Mutating a nanobody against rat RWD domain-containing protein 3

The target is rat RWD domain-containing protein 3: MAEEMRQELSALAAIFCGPHEWEMLSCSETDGAVFRIHTTAEGLAGEDVPLELAFHLPAGYPSCLPGISVNSERLTRAQCVTVKEKLLGEARRLLSEPMVHELVLWTQQNLRHILSQTETESSNGTCTLPESSTVDGGLWMTLLRLDHMRARTKYVKVVEKWASELRLTGRLMFMGKMILILLQGDRSNIKEYLILQKTSKVDVDSSGKKCKEKMISVLSETKVQTEHKRFLAFEVKEYSTLEELQKEFETAGLQELFSECVLGLVK

The starting nanobody, numbered sequentially rather than by an antibody scheme, is: EVQLVESGGGLVQTGGSLRLSCTASGSISDFLFMGWYRQVPGTQYELVAGIAGNGAIRYEDSVKGRFTISRDNAKNTLYLQMNSLKPEDTGMYYCAGNSWSEPGRSWGQGTQVTVSS

The predicted pose of the binder on its target:
Amino acid sequence: MAEEMRQELSALAAIFCGPHEWEMLSCSETDGAVFRIHTTAEGLAGEDVPLELAFHLPAGYPSCLPGISVNSERLTRAQCVTVKEKLLGEARRLLSEPMVHELVLWTQQNLRHILSQTETESSNGTCTLPESSTVDGGLWMTLLRLDHMRARTKYVKVVEKWASELRLTGRLMFMGKMILILLQGDRSNIKEYLILQKTSKVDVDSSGKKCKEKMISVLSETKVQTEHKRFLAFEVKEYSTLEELQKEFETAGLQELFSECVLGLVK
Amino acid sequence: EVQLVESGGGLVQTGGSLRLSCTASGSISDFLFMGWYRQVPGTQYELVAGIAGNGAIRYEDSVKGRFTISRDNAKNTLYLQMNSLKPEDTGMYYCAGNSWSEPGRSWGQGTQVTVSS
């Protein structure tokens, strides 16, 4: 058992310390650890959905993916499989660091969105889903640029948490030194997000010195049009090349936004 | 299988003190987390205090500053020092923990704490 794995397991047992929240299932030097966490998350109707998340941390973890199993008496098997698949996608972004607590938090914050995506794919778009589309202002989209991100692991968590709390969807995108945030949602919630970004002390430099200069630029603010993709979750993406980034915008129907606001940032 | 045995419960006046002990049949250094849980009649179990294998300590808000958890690895014993006791602290107190080497959570049989007004 690697010392790093023991430390993560000890932390998890302390975090999930309720009488039935944590259960070690097996542990060995060769097979790694298998355990189960019981938690709850908000479902489609705002109800509490009990979740049983089982993890297998093989001996090479966190350099390789964990095994993940999702079960719930309130979800169909198909929904559980979808949640697992999304969790594995998130786990790929977190490789090389202990990730189980992050994955549990992510599930708690994103279950409703994951289930909504599943319904949309099944219903082919004829079903009208309740969302924050209001007569007052409609759905808005804002593209932001950050100058830098020094405490990347902490700041990414905070950025995602703020988006979830403000019912915003979109993308945090990294390409080389370029950092972009694309937000969709209620205009007033986007404004609150900008306030949080401008006033937060989470992203200080490595010396602890707060950057007082503007770290964030608003590149575009517009209503979401018919041709624009509606993002169902807030996700973090990293791109190796400009072509990959451009393809993301084109796939989302945002090729004009890319041409007008993003292409000029590339050296 | 590791067995946990609690002792030190009893009847005490409001404002009094008790010290609970939980002795394990095996090494408590193998526990990822150990804690004291209480059940007030008619309610679910709740964590009172816990200590992780790395030394991190957690307390329920209502007992912070009054209770102190500690452990003695050489004696395989977990302690809960309870000071400034209140009638609402009355309940059955259980020692429990999660070993990295065994499945499930190990539970003791409990010790009764009764705080009279």

All structures and changes in binding here are computed predictions, and none has been confirmed by measurement.

The first mutant combines N54F and R105K. The binder's Asn54, in CDR2, only grazes target Ser10, while its Arg105, in CDR3, rests on target Pro19 and hydrogen-bonds to the backbone of Gly18 and Pro19. The predicted grip on the target tightens, and both mutations are kept. Phe54 lies against Ser10 and Ala11 on a target helix, while Lys105 retains only the packing on Pro19. Covering the helix with a ring may supply the gain, but neither mutation is tested alone.

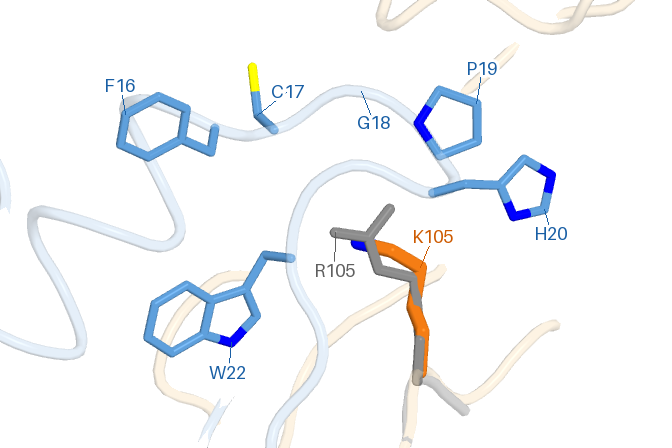
R105K is shown near target Gly18 and Pro19, with the old side chain gray, the new one orange and target residues blue. In every panel, a dashed line is a polar contact in that particular model; the text follows the consensus of the predictions, so the two can differ.

Next is W100I in CDR3, where the binder's Trp100 sits against target Arg6, Leu9 and Cys27. With W100I installed, the binder is expected to be far superior, and it becomes the running best. Ile100 contacts target Met1 and Cys27, and the backbone hydrogen bond with target Met24 shifts from binder Gly104 to Pro103. Binder Tyr37 also comes away from target Pro19. The smaller hydrophobic side chain probably lets CDR3 settle more comfortably along the target's strand.

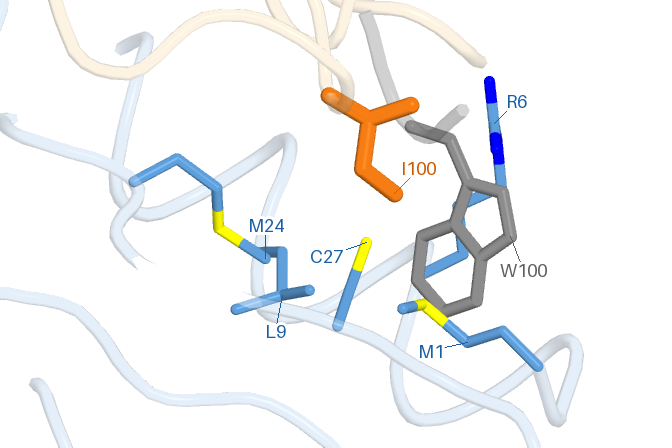
W100I is shown with target Met1, Arg6, Leu9, Met24 and Cys27.

F54V and K105D come together. In the running best's model, Phe54 only brushes target Gln7 and Ser10, while Lys105 touches target Pro19 and hydrogen-bonds to the Cys17 backbone. Basically, the pair pushes predicted binding sharply downward and is dropped. Val54 stays in marginal contact, Asp105 finds no lasting partner, and the bond to target Met24 reverts to binder Gly104. A plausible cause is that aspartate lacks lysine's reach and cannot donate a hydrogen bond to a carbonyl, though losing the ring may also matter.

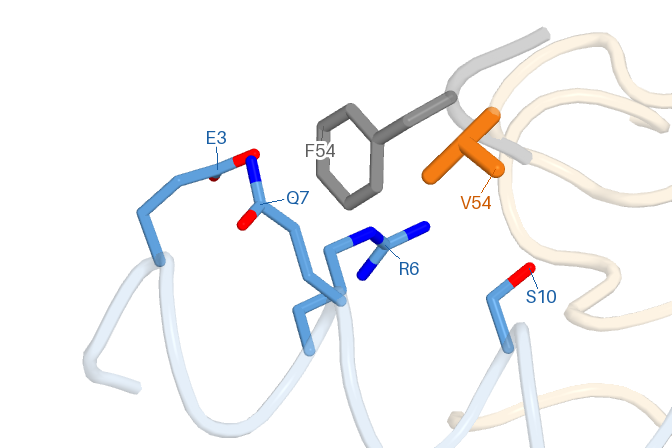
F54V is shown with target Glu3, Arg6, Gln7 and Ser10.

Another mutant pairs A52L with P103L. The binder's Ala52, in CDR2, lightly touches target Ser10 and Ala14, and its Pro103 makes the backbone bond with target Met24. The modelled grip loosens greatly, so the running best stands. The mutant cannot be placed reliably on the target, leaving no contacts to explain the loss. Crowding at 52 or a less rigid CDR3 could be responsible.

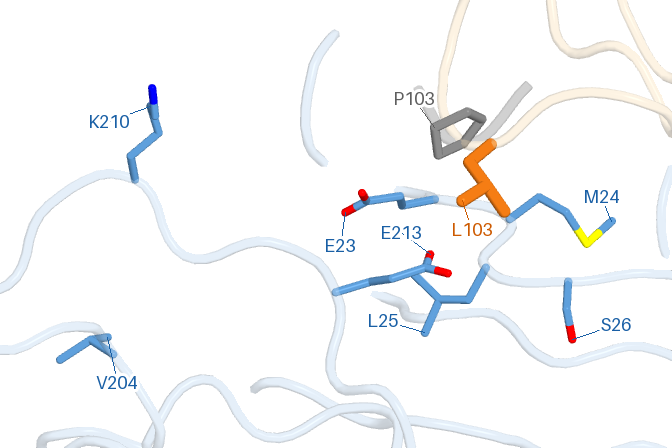
P103L is shown with target residues including Glu23, Met24 and Leu25.

Then come D30N in CDR1 and R58P in CDR2. Binder Asp30 just reaches target Arg6, and binder Arg58 hydrogen-bonds to the backbone of target Ala14. With both installed, the binder is predicted to be far inferior, and neither is kept. Neither new residue holds a contact, and the bond from binder Pro103 to target Met24 disappears. Proline cannot replace arginine as a hydrogen-bond donor and may also distort the backbone.

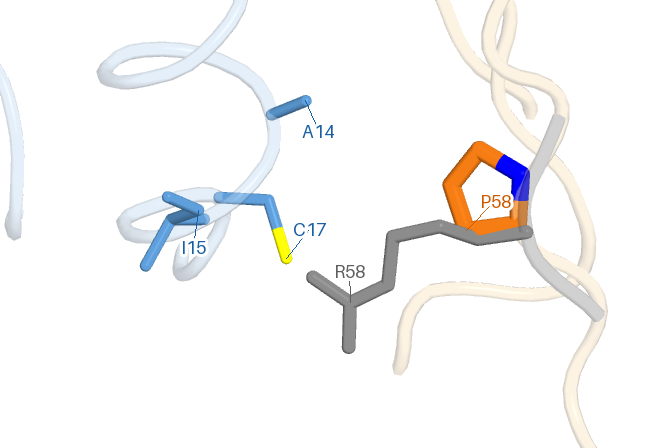
R58P is shown with target Ala14, Ile15 and Cys17.

D30N is now tried alone, removing the binder's negative charge near target Arg6. Basically, it moves predicted binding nowhere, and Asp30 stays. Asn30 skims Arg6 just as the aspartate does, so this charge seems unimportant. That points to R58P as the likely source of the previous loss.

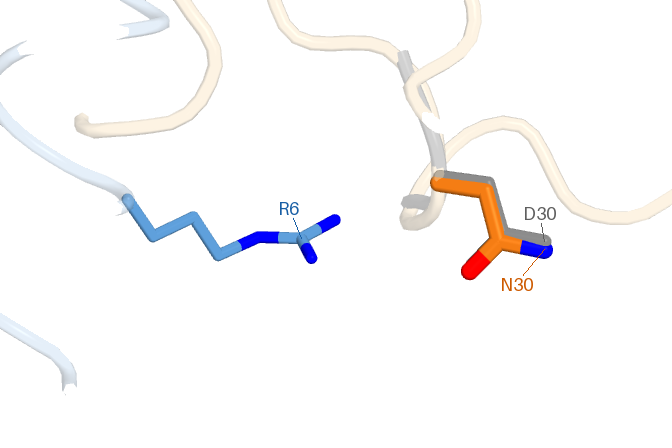
D30N is shown beside target Arg6.

The next pair is F33V and P103N. The binder's Phe33, in CDR1, covers target Ala13, Ala14 and Cys17, while its Pro103 pairs with the backbone of target Met24. The computed grip becomes much looser, and the mutant is set aside. No dependable pose emerges. Valine may be too small to cover that hydrophobic patch, and asparagine may relax the loop, but their effects cannot be separated.

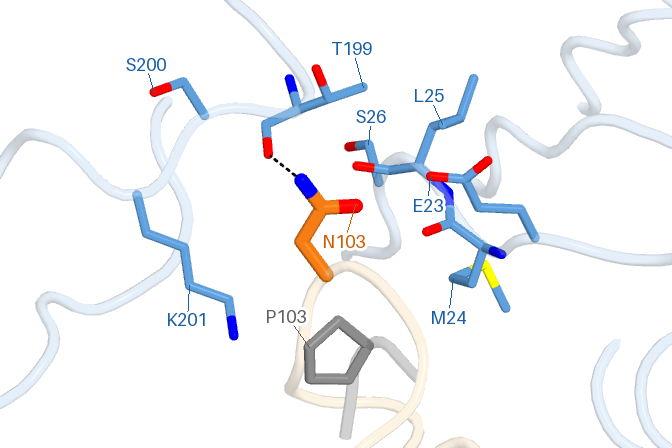
P103N is shown with target residues including Glu23, Met24, Leu25 and Ser26.

F54W arrives with E102Q. Binder Phe54 makes glancing contact with target Gln7 and Ser10, as does Glu102 in CDR3 with target Met24. With these installed, the model gives a much poorer binder, so the running best is unchanged. Trp54 spreads across target Gln7, Ser10 and Ala11, but Gln102 has no stable contact and Pro103 loses its bond to target Met24. Either mutation might unsettle CDR3, and the extra packing apparently does not compensate.

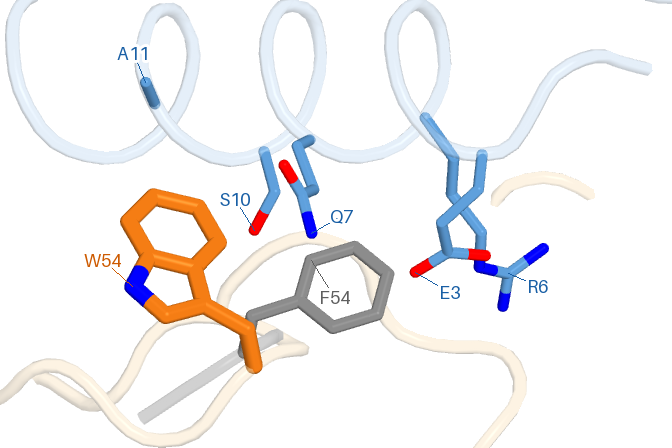
F54W is shown with target residues including Gln7, Ser10 and Ala11.

R58K is then combined with G104W. Binder Arg58 bonds to the backbone of target Ala14, while Gly104 in CDR3 has no consistent contact. Basically, this pair pushes predicted binding upward, and both mutations join the running best. Lys58 preserves the hydrogen bond, Trp104 lies against target His20, Glu23 and His38, and binder Ile100 picks up target Met24. The surface newly buried by the indole is a plausible reason, although a contribution from lysine cannot be excluded.

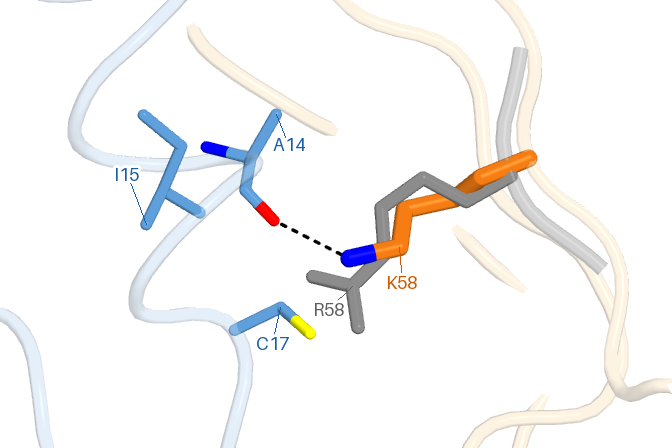
R58K is shown with target Ala14, Ile15 and Cys17.

F33N and P103V replace the binder's ring over target Ala13, Ala14 and Cys17 and its proline beside target Met24. The predicted grip weakens greatly, and both are discarded. The binding pose is too uncertain to interpret. Asparagine should suit that nonpolar patch poorly, and valine lacks proline's backbone constraint, so either could be at fault.

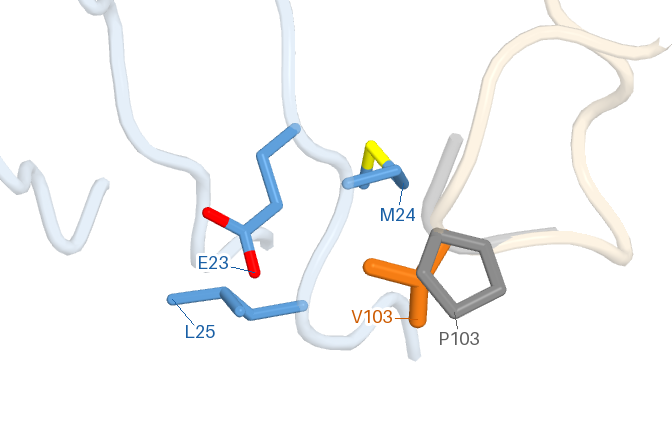
P103V is shown with target Glu23, Met24 and Leu25, with the mutant laid onto the earlier design's pose.

F54L and I100Y follow. In the current running best, Phe54 sits on target Gln7, Ser10 and Ala11, and Ile100 on target Met1, Met24 and Cys27. With this pair installed, the binder is expected to be far inferior, so it is not carried forward. Leu54 keeps only Gln7, Tyr100 trades Met24 for target Arg6, and binder Ser29 loses its backbone hydrogen bond to that arginine. Reduced helix coverage and renewed bulk at 100 are both candidate causes.

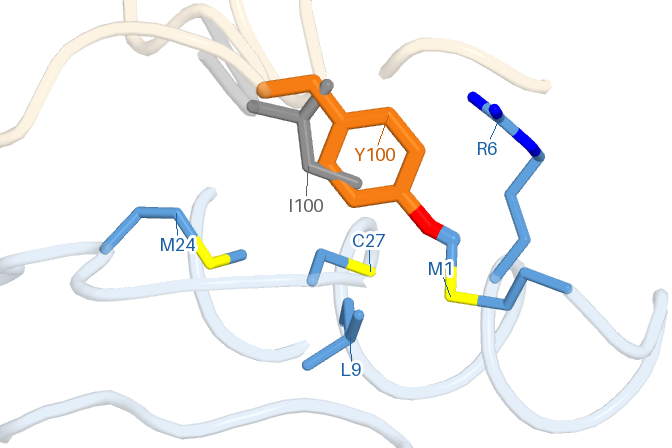
I100Y is shown with target Met1, Arg6, Leu9, Met24 and Cys27.

F54L by itself changes only the ring lying on target Gln7, Ser10 and Ala11. Basically, it drives computed binding steeply downward, and Phe54 stays. Leu54 again reaches only Gln7, while binder Ile100 and Trp104 lose target Met24 and His38, respectively. Hydrophobicity alone seems insufficient here, and the shape of the phenyl ring may help seat the whole binder. Since F54L could account for the previous loss, the effect of I100Y remains unknown.

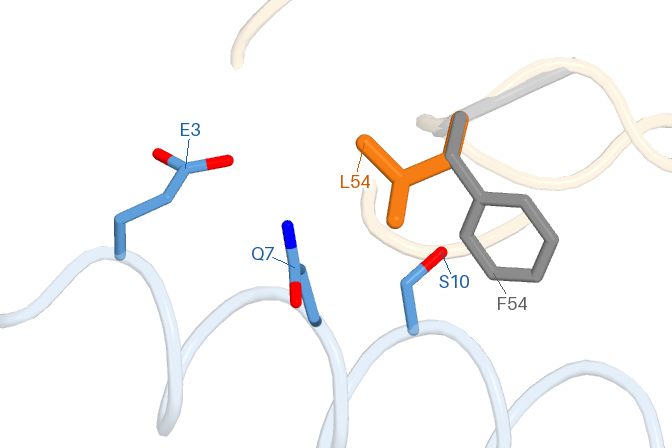
F54L is shown with target Glu3, Gln7 and Ser10, with the old binder laid onto the new pose.

K58L changes the binder lysine that hydrogen-bonds to the backbone of target Ala14. The modelled grip loosens severely, so Lys58 is retained. There is no trustworthy pose to inspect. Still, the results with arginine, lysine, proline and leucine all fit a need for a long, positively charged donor near the end of the target helix.

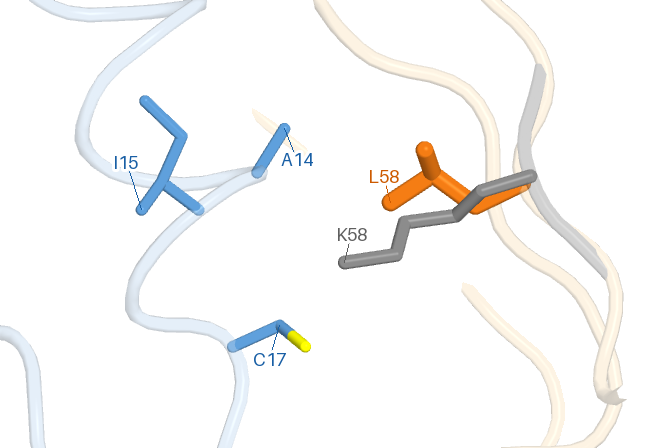
K58L is shown with target Ala14, Ile15 and Cys17, with the mutant laid onto the earlier design's pose.

S101G alters a CDR3 serine that has no persistent target contact. With S101G installed, the binder is predicted to be about equivalent, and the running best keeps Ser101. Glycine makes no regular contact either, suggesting that this side chain contributes little.

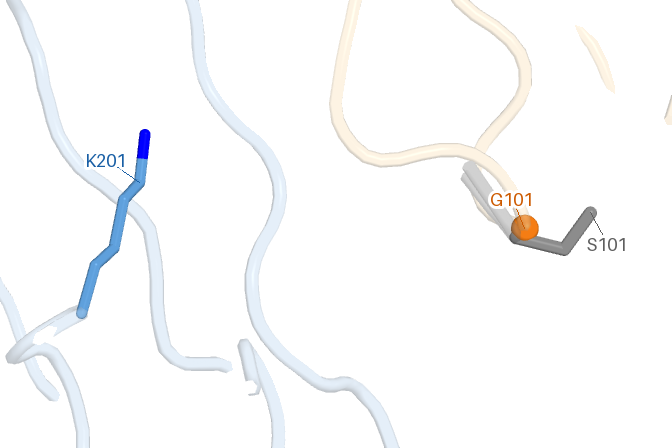
S101G is shown with target Lys201.

G53R and F54D change neighbours in CDR2. The backbone of binder Gly53 hydrogen-bonds to target Ser10, and Phe54 covers target Gln7, Ser10 and Ala11. Basically, the pair pushes predicted binding far downward and is rejected. Arg53 keeps the backbone bond and forms a salt bridge with target Glu3, but it also presses against the like-charged target Arg6. Asp54 scarcely reaches Ser10. Binder Ser29, Leu32 and Ile100 give up contacts, although Lys105 gains a bond to target Gly18. Losing the ring, perhaps together with charge repulsion, probably outweighs the salt bridge.

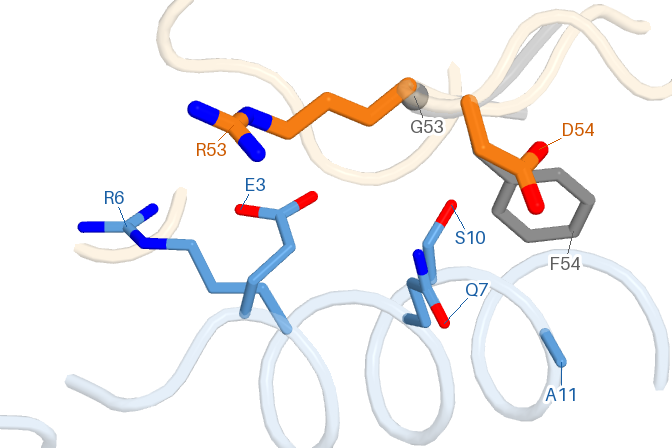
G53R and F54D are shown with target Glu3, Arg6, Gln7, Ser10 and Ala11.

The best design overall carries N54F, R58K, W100I, G104W and R105K. Its interface is modelled with confidence, and it is predicted to bind far better than the start.

Its sequence is: EVQLVESGGGLVQTGGSLRLSCTASGSISDFLFMGWYRQVPGTQYELVAGIAGFGAIKYEDSVKGRFTISRDNAKNTLYLQMNSLKPEDTGMYYCAGNSISEPWKSWGQGTQVTVSS

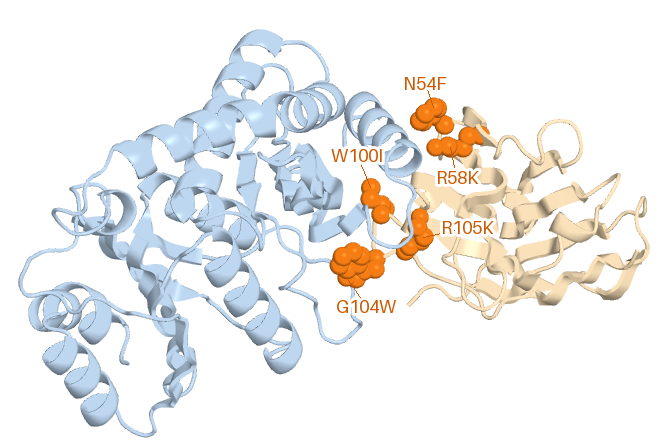
The whole final complex is shown with the target pale blue, the binder pale orange and the side chains that differ from the start as orange spheres.

Along the target helix from Arg6 to Ile15, the predictions favor well-fitted packing supported by hydrogen bonds. That means phenylalanine at binder position 54 and a long donor such as lysine or arginine at 58. The binder's Leu32 and Phe33 add hydrophobic cover, and the backbones of its Ser29, Leu32 and Gly53 bond to the helix. At the target's Cys17 to Pro19 loop, binder Tyr37 supplies a hydrogen bond while Tyr45, Lys105 and Trp107 surround the proline.

Against the target's strands, the predictions favor a compact hydrophobic residue at binder position 100, where isoleucine in place of tryptophan gives the clearest gain. The best design also has Pro103 paired with the backbone of target Met24 and a large aromatic at 104, though neither position is tested alone.

The predictions argue against leucine at 54 and against leucine or proline at 58. On weaker evidence from paired mutations, they also discourage other replacements of Phe54, shrinking Phe33, enlarging Ala52, replacing Pro103 or putting an acid at 105. Binder positions 30 and 101 tolerate the mild changes tried, with no predicted gain.